The patch of this Streptomyces integrase that the nanobody covered was a helical surface, with leucine, valine and aromatic side chains in the middle and arginines on either side. It offered a binder both greasy ground to pack against and positive charge to pair with.

The target sequence: MRFHPFPDDLVTAQRSWTATYEELAHPHATSTTLLRRRLLRLSVQLHFHPYWAHPRPAAGRAELRQLVREQRASRGRTA

The starting nanobody: QVQLQESGGGLVQAGGSLRLSCVASGRTDNLLVHVWFRQAPGKERKFVAAILDDETEYAESVKGRFTISRDNAKNTVHLQMNSLKPEDTAVYYCHSISDDDGEDYWGKGTQVTVSS

Computed backbone of the complex, before any changes:
Amino acid sequence: MRFHPFPDDLVTAQRSWTATYEELAHPHATSTTLLRRRLLRLSVQLHFHPYWAHPRPAAGRAELRQLVREQRASRGRTA
Amino acid sequence: QVQLQESGGGLVQAGGSLRLSCVASGRTDNLLVHVWFRQAPGKERKFVAAILDDETEYAESVKGRFTISRDNAKNTVHLQMNSLKPEDTAVYYCHSISDDDGEDYWGKGTQVTVSS
């Protein structure tokens, strides 16, 4: 199992954020109000998460985003 | 590469109003979500309000009193604060999140002091 320092709920929130943003950016997206509200709530959740209150977190926000993008690339090959 | 500058803070009596502004400079065309946080002395930062396009979200403690808005032509986000209470006293921070890999930026903060 690949090690990372992030709590599971933080990774889940980032995964949801990225997926929601990609759905919102889709050229044929309709009914985007719910997607925008979801993205807004996830943005607050991610950036207010207690993990970031630690004075020396083992990994930062860029590493979290990269981890999630790598996970989605390996799983999301079916489009 | 993005700098955020808050302004509009100050001293106001309870029941009064203030309008905060956050001006973004640099590579601002990919900023997606704008957030106001506040931090009272010795307390954690607390969410106040956020905006994405025309969608807004507010902390329960400020609903009906505060309004977040955005002026895209001036790269400026506003927080209109009405019916201010002493418990609104805090440093208010602007925070912006880009659509470019979700990178985020913070302002230096502006002090709001509400006297009774």
């Amino acid at each position: 199992m690949r090690f990372h320092p992030f709590p599971d709920d933080l990774v889940t929130a980032q995964r949801s954020w990225t997926a929601t943003y990609e759905e919102l950016a889709h050229p044929h997206a309709t009914s985007t109000t719910l997607l925008r509200r979801r993205l807004l709530r996830l943005s607050v959740q991610l950036h207010f998460h207690p993990y970031w209150a630690h004075p020396r977190p083992a990994a930062g926000r860029a590493e979290l985003r990269q981890l999630v993008r790598e996970q989605r690339a390996s799983r999301g090959r079916t489009a | 590469q993005v700098q955020l500058q808050e302004s509009g803070g100050g001293l106001v009596q309870a029941g009064g109003s203030l309008r905060l502004s956050c001006v973004a400079s640099g590579r601002t065309d990919n900023l997606l979500v704008h957030v106001w946080f506040r931090q009272a002395p010795g307390k954690e930062r607390k969410f106040v309000a956020a905006i994405l396009d025309d969608e807004t979200e507010y902390a329960e403690s400020v609903k009906g009193r505060f309004t977040i808005s955005r002026d895209n032509a001036k790269n400026t986000v506003h927080l209109q604060m009405n019916s201010l209470k002493p418990e609104d006293t805090a440093v208010y921070y602007c925070h912006s999140i880009s659509d470019d890999d979700g990178e985020d930026y913070w302002g230096k903060g502006t002090q709001v002091t509400v006297s009774s």

All structures and binding outcomes here are computational predictions, and none has been measured in an experiment. Residues are numbered sequentially along each chain, with no antibody scheme.

At the start, the nanobody's CDR2 loop lay against target Arg36, Arg37, Leu39 and Leu40, its framework phenylalanines met target Val44 and Phe48, and CDR3 reached target Tyr21, His47 and the arginines beyond. Each mutant was built on, and compared with, the best design so far, called the template.

The first mutant had isoleucine in place of Leu52, tryptophan in place of both Thr56 and Glu57, and methionine in place of Asp99. It was far inferior by the score. Leu52 had nestled among target Arg36, Leu39 and Leu40, Glu57 had rested on Leu40, and Asp99 had hydrogen-bonded to target Tyr21. No reliable binding pose emerged, so crowding of CDR2 by the adjacent tryptophans was only a guess.

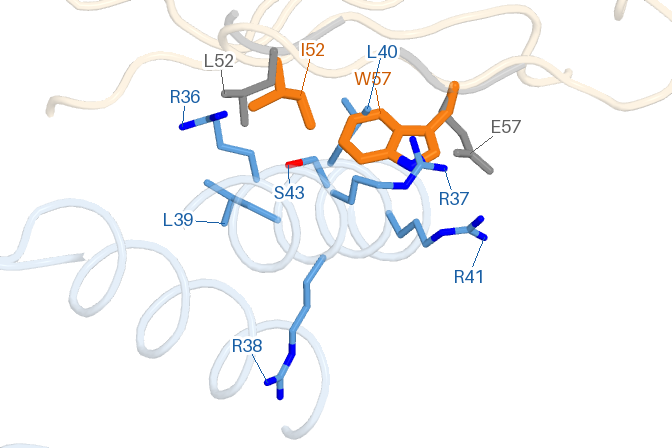
Isoleucine at binder position 52 and tryptophan at 57, overlaid on the template's pose near target Arg36, Leu39 and Leu40, with old side chains gray, new ones orange and target residues blue. Dashes in these pictures mark polar contacts in a single prediction; a bond that most other predictions lack is treated as absent in the text.

Lysine in place of Ala50, with serine in place of Asp104, was predicted to diminish binding sharply. Ala50 had only grazed target Leu40 and Val44, but Asp104 in CDR3 had a hydrogen bond to target His47 and a salt bridge to Arg61. Serine has no charge for such a bridge, which may have mattered in this template, though the model found no dependable pose to inspect.

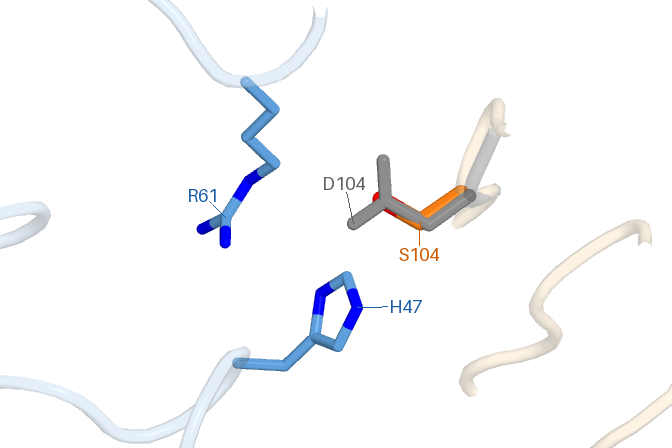
Serine in place of binder Asp104, overlaid on the template's pose beside target His47 and Arg61.

The next mutant repeated those two swaps and added valine in place of Gly102. It too scored far below the template. Gly102 had hydrogen-bonded to target Arg65 through its backbone. With placement again uncertain, all that could be said was that valine did not rescue the pair.

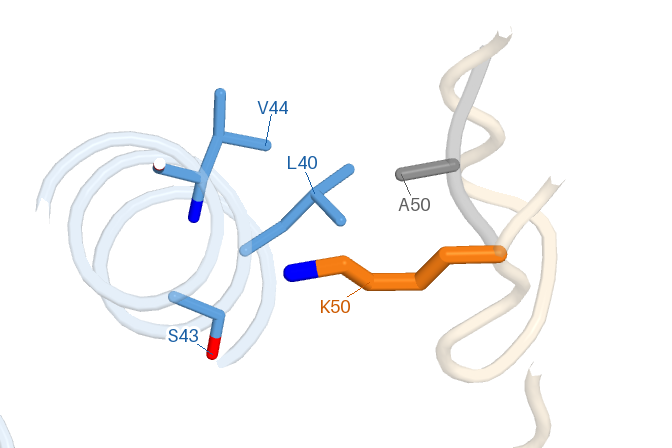
Lysine in place of binder Ala50, with target Leu40, Ser43 and Val44.

Alanine in place of Leu52, arginine in place of Ser98 and glutamine in place of Asp99 were together predicted to diminish binding. Ser98 had hardly touched target Trp17, whereas Leu52 had filled the space by target Leu39 and Leu40. Alanine would probably leave much of that space empty, but the mutant had no settled pose to confirm it.

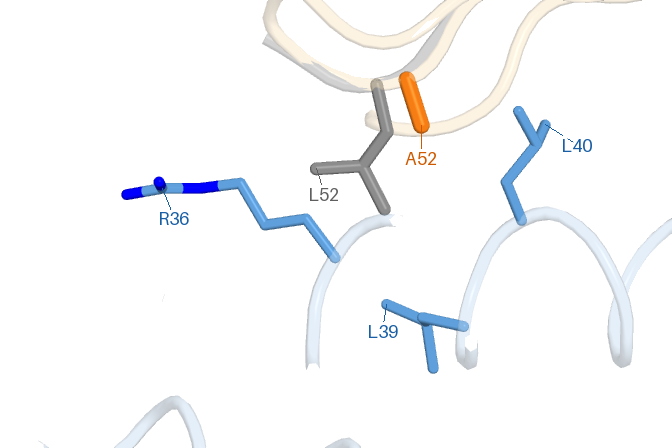
Alanine in place of binder Leu52, with target Arg36, Leu39 and Leu40.

A mutant with isoleucine in place of Leu52, valine in place of Thr56 and proline in place of Asp99 was inferior by the score. Its docking was unresolved too. Isoleucine branches closer to the backbone than leucine and may have fitted differently against target Leu40, while proline restricts a loop and lacks the side chain that had bonded to target Tyr21.

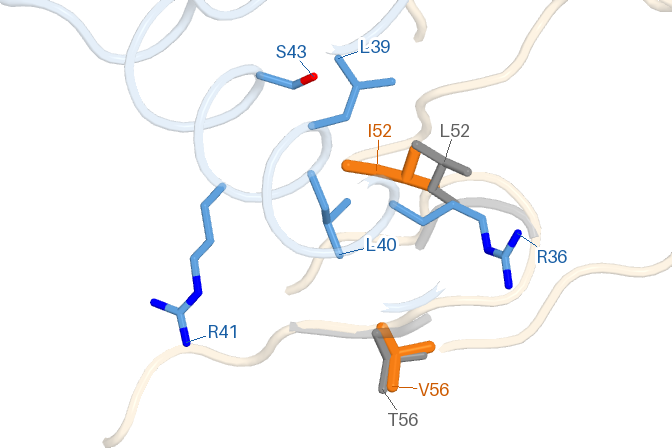
Isoleucine at binder position 52 and valine at 56, overlaid on the template's pose near target Arg36, Leu39 and Leu40.

Serine in place of Leu31, arginine in place of Asp99 and valine in place of Gly102 came next, and were predicted to boost binding. Position 31 had no steady target contact before or after. Arg99 kept the hydrogen bond and packing with target Tyr21 despite the reversed charge, while Val102 only brushed target Arg65. In CDR1, Leu32 gained packing on target Leu39 and Val33 on Leu40. That hydrophobic contact may have outweighed the loss of Asp104's hold on target His47 and Asp101's salt bridge to target Arg69. This mutant became the template.

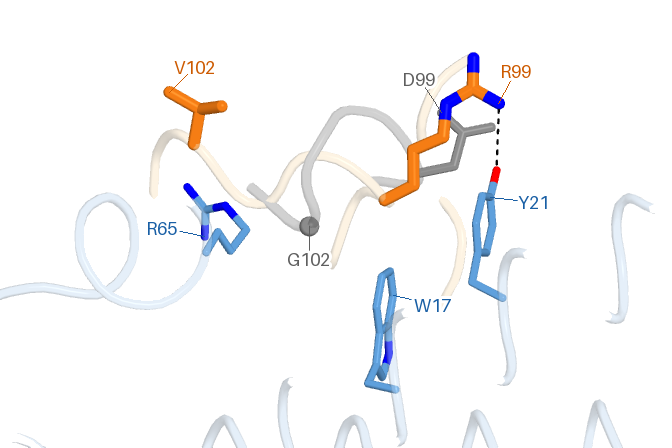
Arginine at binder position 99 and valine at 102, with target Trp17, Tyr21 and Arg65.

Tyrosine in place of Asp53, plus aspartate in place of Glu57, proved inferior by the score. Tyr53 still packed on target Arg36 but could not keep the salt bridge, and the binder's Glu55 lost its own bridge to that arginine. Asp57, a carbon shorter than glutamate, scarcely reached target Leu40. Lost charge pairing and lost reach were both plausible causes.

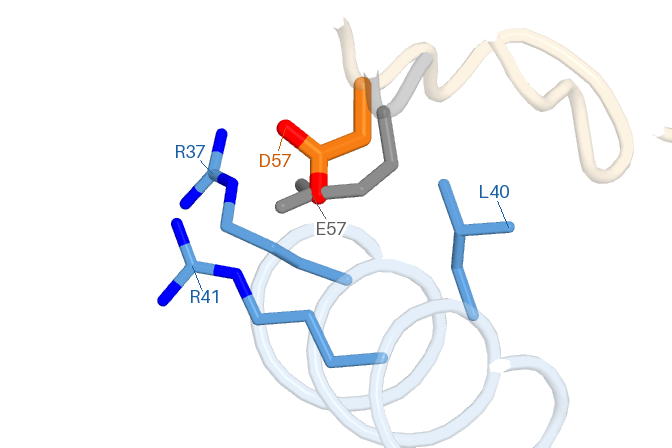
Aspartate in place of binder Glu57, with target Arg37, Leu40 and Arg41.

Another mutant carried arginine in place of Asn30, valine in place of Glu55, glycine in place of Ser98 and asparagine in place of Asp101. It was superior by the score. Positions 30 and 98 stayed without steady target contacts. Val55 gave up salt bridges to target Arg36 and Arg37 but still packed on both, a reminder that arginine has a greasy stem as well as a charged tip. The binder's Glu57 picked up a salt bridge to Arg37, and Thr56 a backbone hydrogen bond to it. Asn101 left target Arg65 to hydrogen-bond with Gln14 and pack on Trp17. Some binder packing on target Phe48 was lost. No swap could be credited alone, and all four were carried forward.

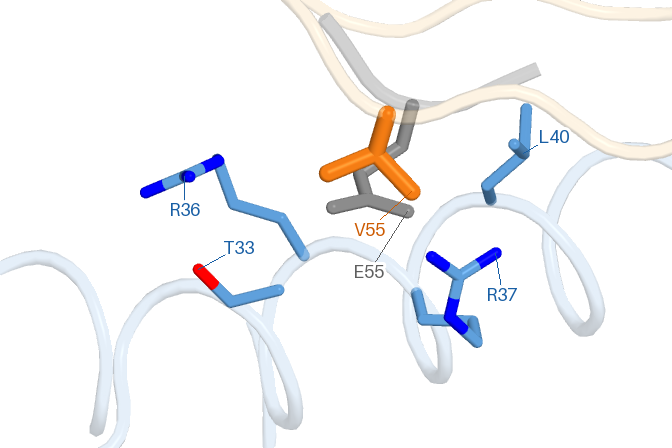
Valine in place of binder Glu55, with target Thr33, Arg36, Arg37 and Leu40.

With tryptophan in place of Glu57 and isoleucine in place of Arg99, predicted binding diminished. Trp57 packed on target Leu40, Arg41 and Val44, and Ile99 on target Tyr21, which Arg99 had by then only skimmed. But glutamate's salt bridges to target Arg37 and Arg41 were gone, as were Thr56's backbone bond and Val102's packing on target Arg61 and Ala62. The new packing apparently did not repay those losses.

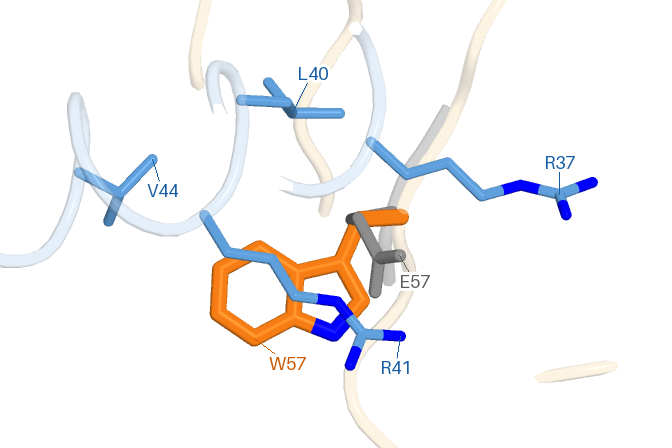
Tryptophan in place of binder Glu57, with target Arg37, Leu40, Arg41 and Val44.

Tyrosine in place of Thr56 and histidine in place of Ile97 made a mutant that was far inferior by the score. Tyr56 lost the backbone bond to target Arg37 and made only glancing contact. His97 packed on target Ser43 and His47 as isoleucine had, yet further along CDR3, Asp100 let go of target Arg65 and Asn101 of target Gln14 and Trp17. The flatter, more polar ring may have shifted the loop.

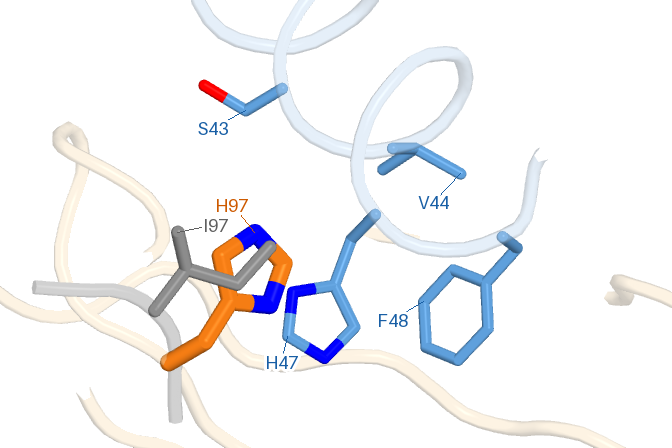
Histidine in place of binder Ile97, with target Ser43, Val44, His47 and Phe48.

Serine in place of both Val33 and Asn101, aspartate in place of Val55 and tyrosine in place of Ile97 were predicted to diminish binding greatly. The valines had packed on target Leu40 and on the Arg36 and Arg37 pair, Ile97 on target Ser43 and His47, and Asn101 on target Trp17. So much changed, with no trustworthy pose resulting, that the cause could not be located.

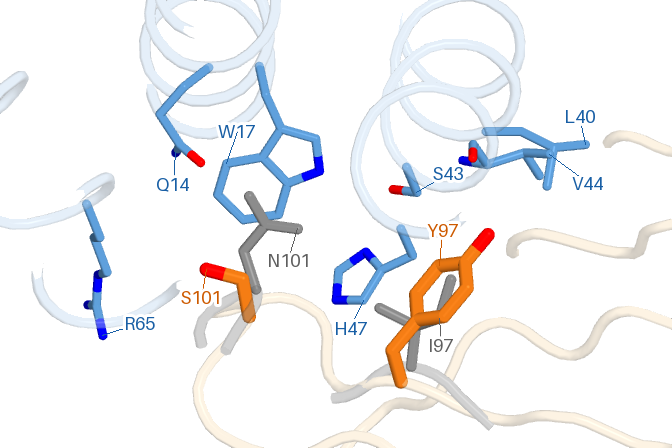
Serine at binder position 101 and tyrosine at 97, overlaid on the template's pose near target Gln14, Trp17, Ser43 and His47.

Lysine in place of Ala50 and serine in place of Asp104 were then tried on the current template, and this time were predicted to boost binding. Lys50 extended alanine's contact with target Leu40 to Val44, presumably using its long hydrocarbon stem. Ser104 barely met target His47, but the binder's His95 and Trp106 gained packing on target Phe48, while Phe47 lost target Val44 and Glu57 lost Leu40. Here Asp104 had only been packing on His47, without its original polar bonds, so replacing it may have cost less than before. The same swaps had fared oppositely in different surroundings, and this mutant took over as the template.

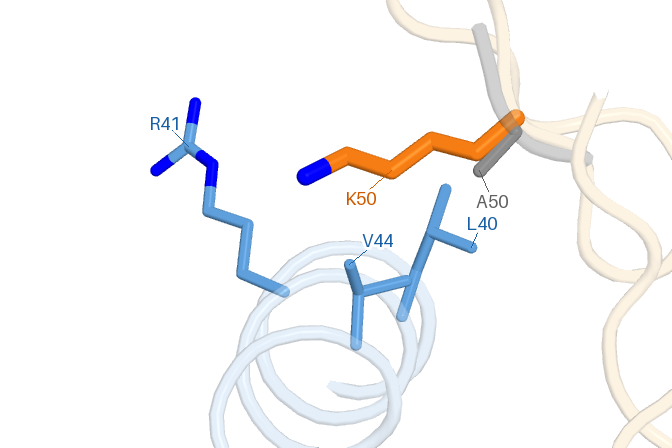
Lysine in place of binder Ala50, with target Leu40, Arg41 and Val44.

Threonine in place of Val55, alongside tyrosine in place of Ile97, fell far behind by the score. Threonine resembles valine in shape but would bring a hydroxyl to the stems of target Arg36 and Arg37, and tyrosine is much bulkier than the isoleucine beside target Ser43 and His47. The ring seemed the likelier problem, though no convincing pose was available to show it.

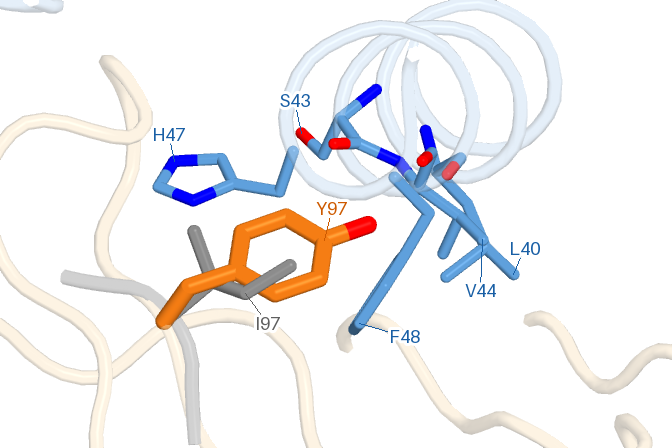
Tyrosine in place of binder Ile97, overlaid on the template's pose near target Ser43, Val44 and His47.

A mutant with tryptophan in place of both Leu52 and Glu103, and leucine in place of Asp53, was predicted to diminish binding severely. Glu103 had been marginal at target His47, while Leu52 and Asp53 had both leaned on target Arg36. The model could not place this mutant with confidence. Tryptophan may have been too large for leucine's seat by target Leu39 and Leu40.

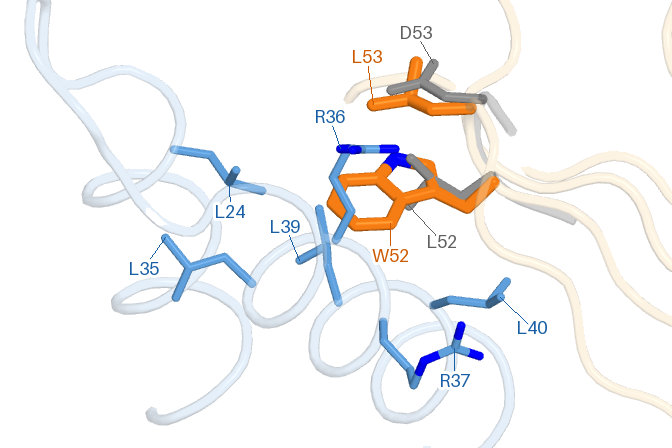
Tryptophan at binder position 52 and leucine at 53, overlaid on the template's pose near target Arg36, Leu39 and Leu40.

Methionine in place of Leu32, with lysine in place of Glu103, left the score about level. Met32 packed on target Leu39 as leucine had, and position 103 remained at the fringe of target His47 with either charge. The binder's Asn101 lost its hydrogen bond to target Gln14 at little apparent cost. The template was kept.

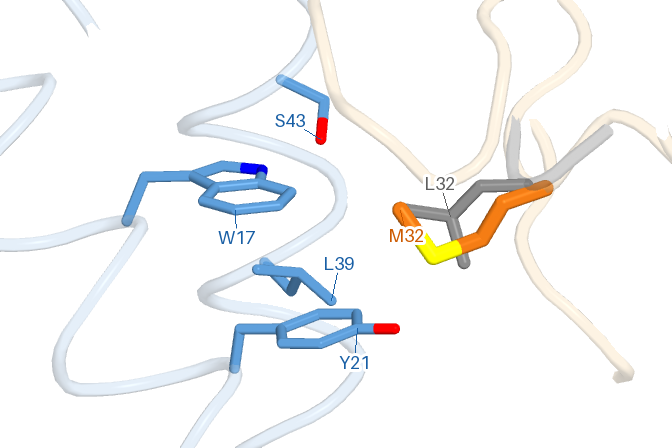
Methionine in place of binder Leu32, with target Trp17, Tyr21, Leu39 and Ser43.

Asparagine in place of Ile97 and isoleucine in place of Asn101 gave a mutant far inferior by the score. The exchange put a polar group where isoleucine had packed on target Ser43 and His47, and removed the amide that had bonded to target Gln14 next to Trp17. Either mismatch might have been responsible, as no clear pose was found.

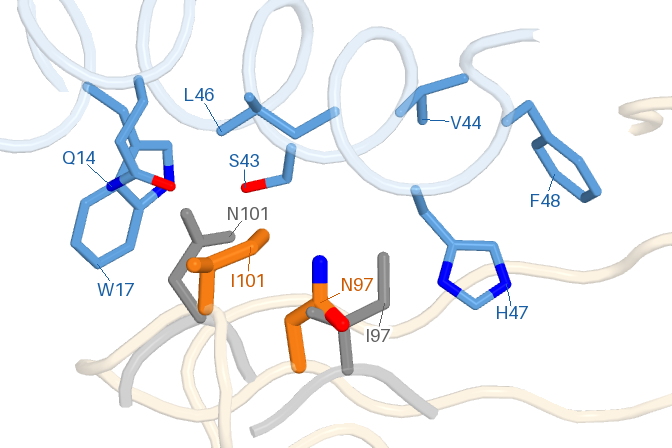
Isoleucine at binder position 101 and asparagine at 97, with target Gln14, Trp17, Ser43 and His47.

The best design overall was therefore the template that had gained Lys50 and Ser104, on top of Arg30, Ser31, Val55, Gly98, Arg99, Asn101 and Val102. It was far superior to the start by the score, though its modeled interface was only moderately confident.

Its sequence: QVQLQESGGGLVQAGGSLRLSCVASGRTDRSLVHVWFRQAPGKERKFVAKILDDVTEYAESVKGRFTISRDNAKNTVHLQMNSLKPEDTAVYYCHSIGRDNVESYWGKGTQVTVSS

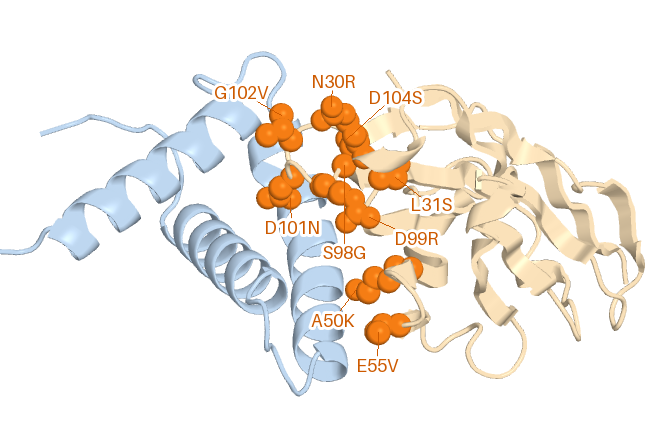
The final complex, with the target pale blue, the binder pale orange and side chains that differ from the start as orange spheres.

Since swaps always came in groups, the lessons for single positions are inferences. The predictions favored mid-sized hydrophobic side chains over the middle of the patch: binder Leu52 against target Arg36, Leu39 and Leu40, Val33 on Leu40 and Ser43, Ile97 on Ser43 and His47, and leucine or methionine at 32 on Leu39. Binder Phe37, His95 and Trp106 covered target Phe48, and Lys50 suited target Leu40 and Val44 only after other changes were in place.

Around the edges, the predictions favored a mix of charge and packing. Binder Asp54 paired with target Arg36 and Glu57 with Arg37 and Arg41, while Val55 packed on Arg36 and Arg37, and Val102 on Arg61, Ala62 and Arg65. Binder Asn101 offered a small polar side chain to target Gln14 and Trp17. The things to avoid were replacing binder Leu52 or Ile97, shortening Glu57 or removing its charge, and adding large aromatic rings to CDR2. Every mutant that did any of these was predicted to bind less well than its template.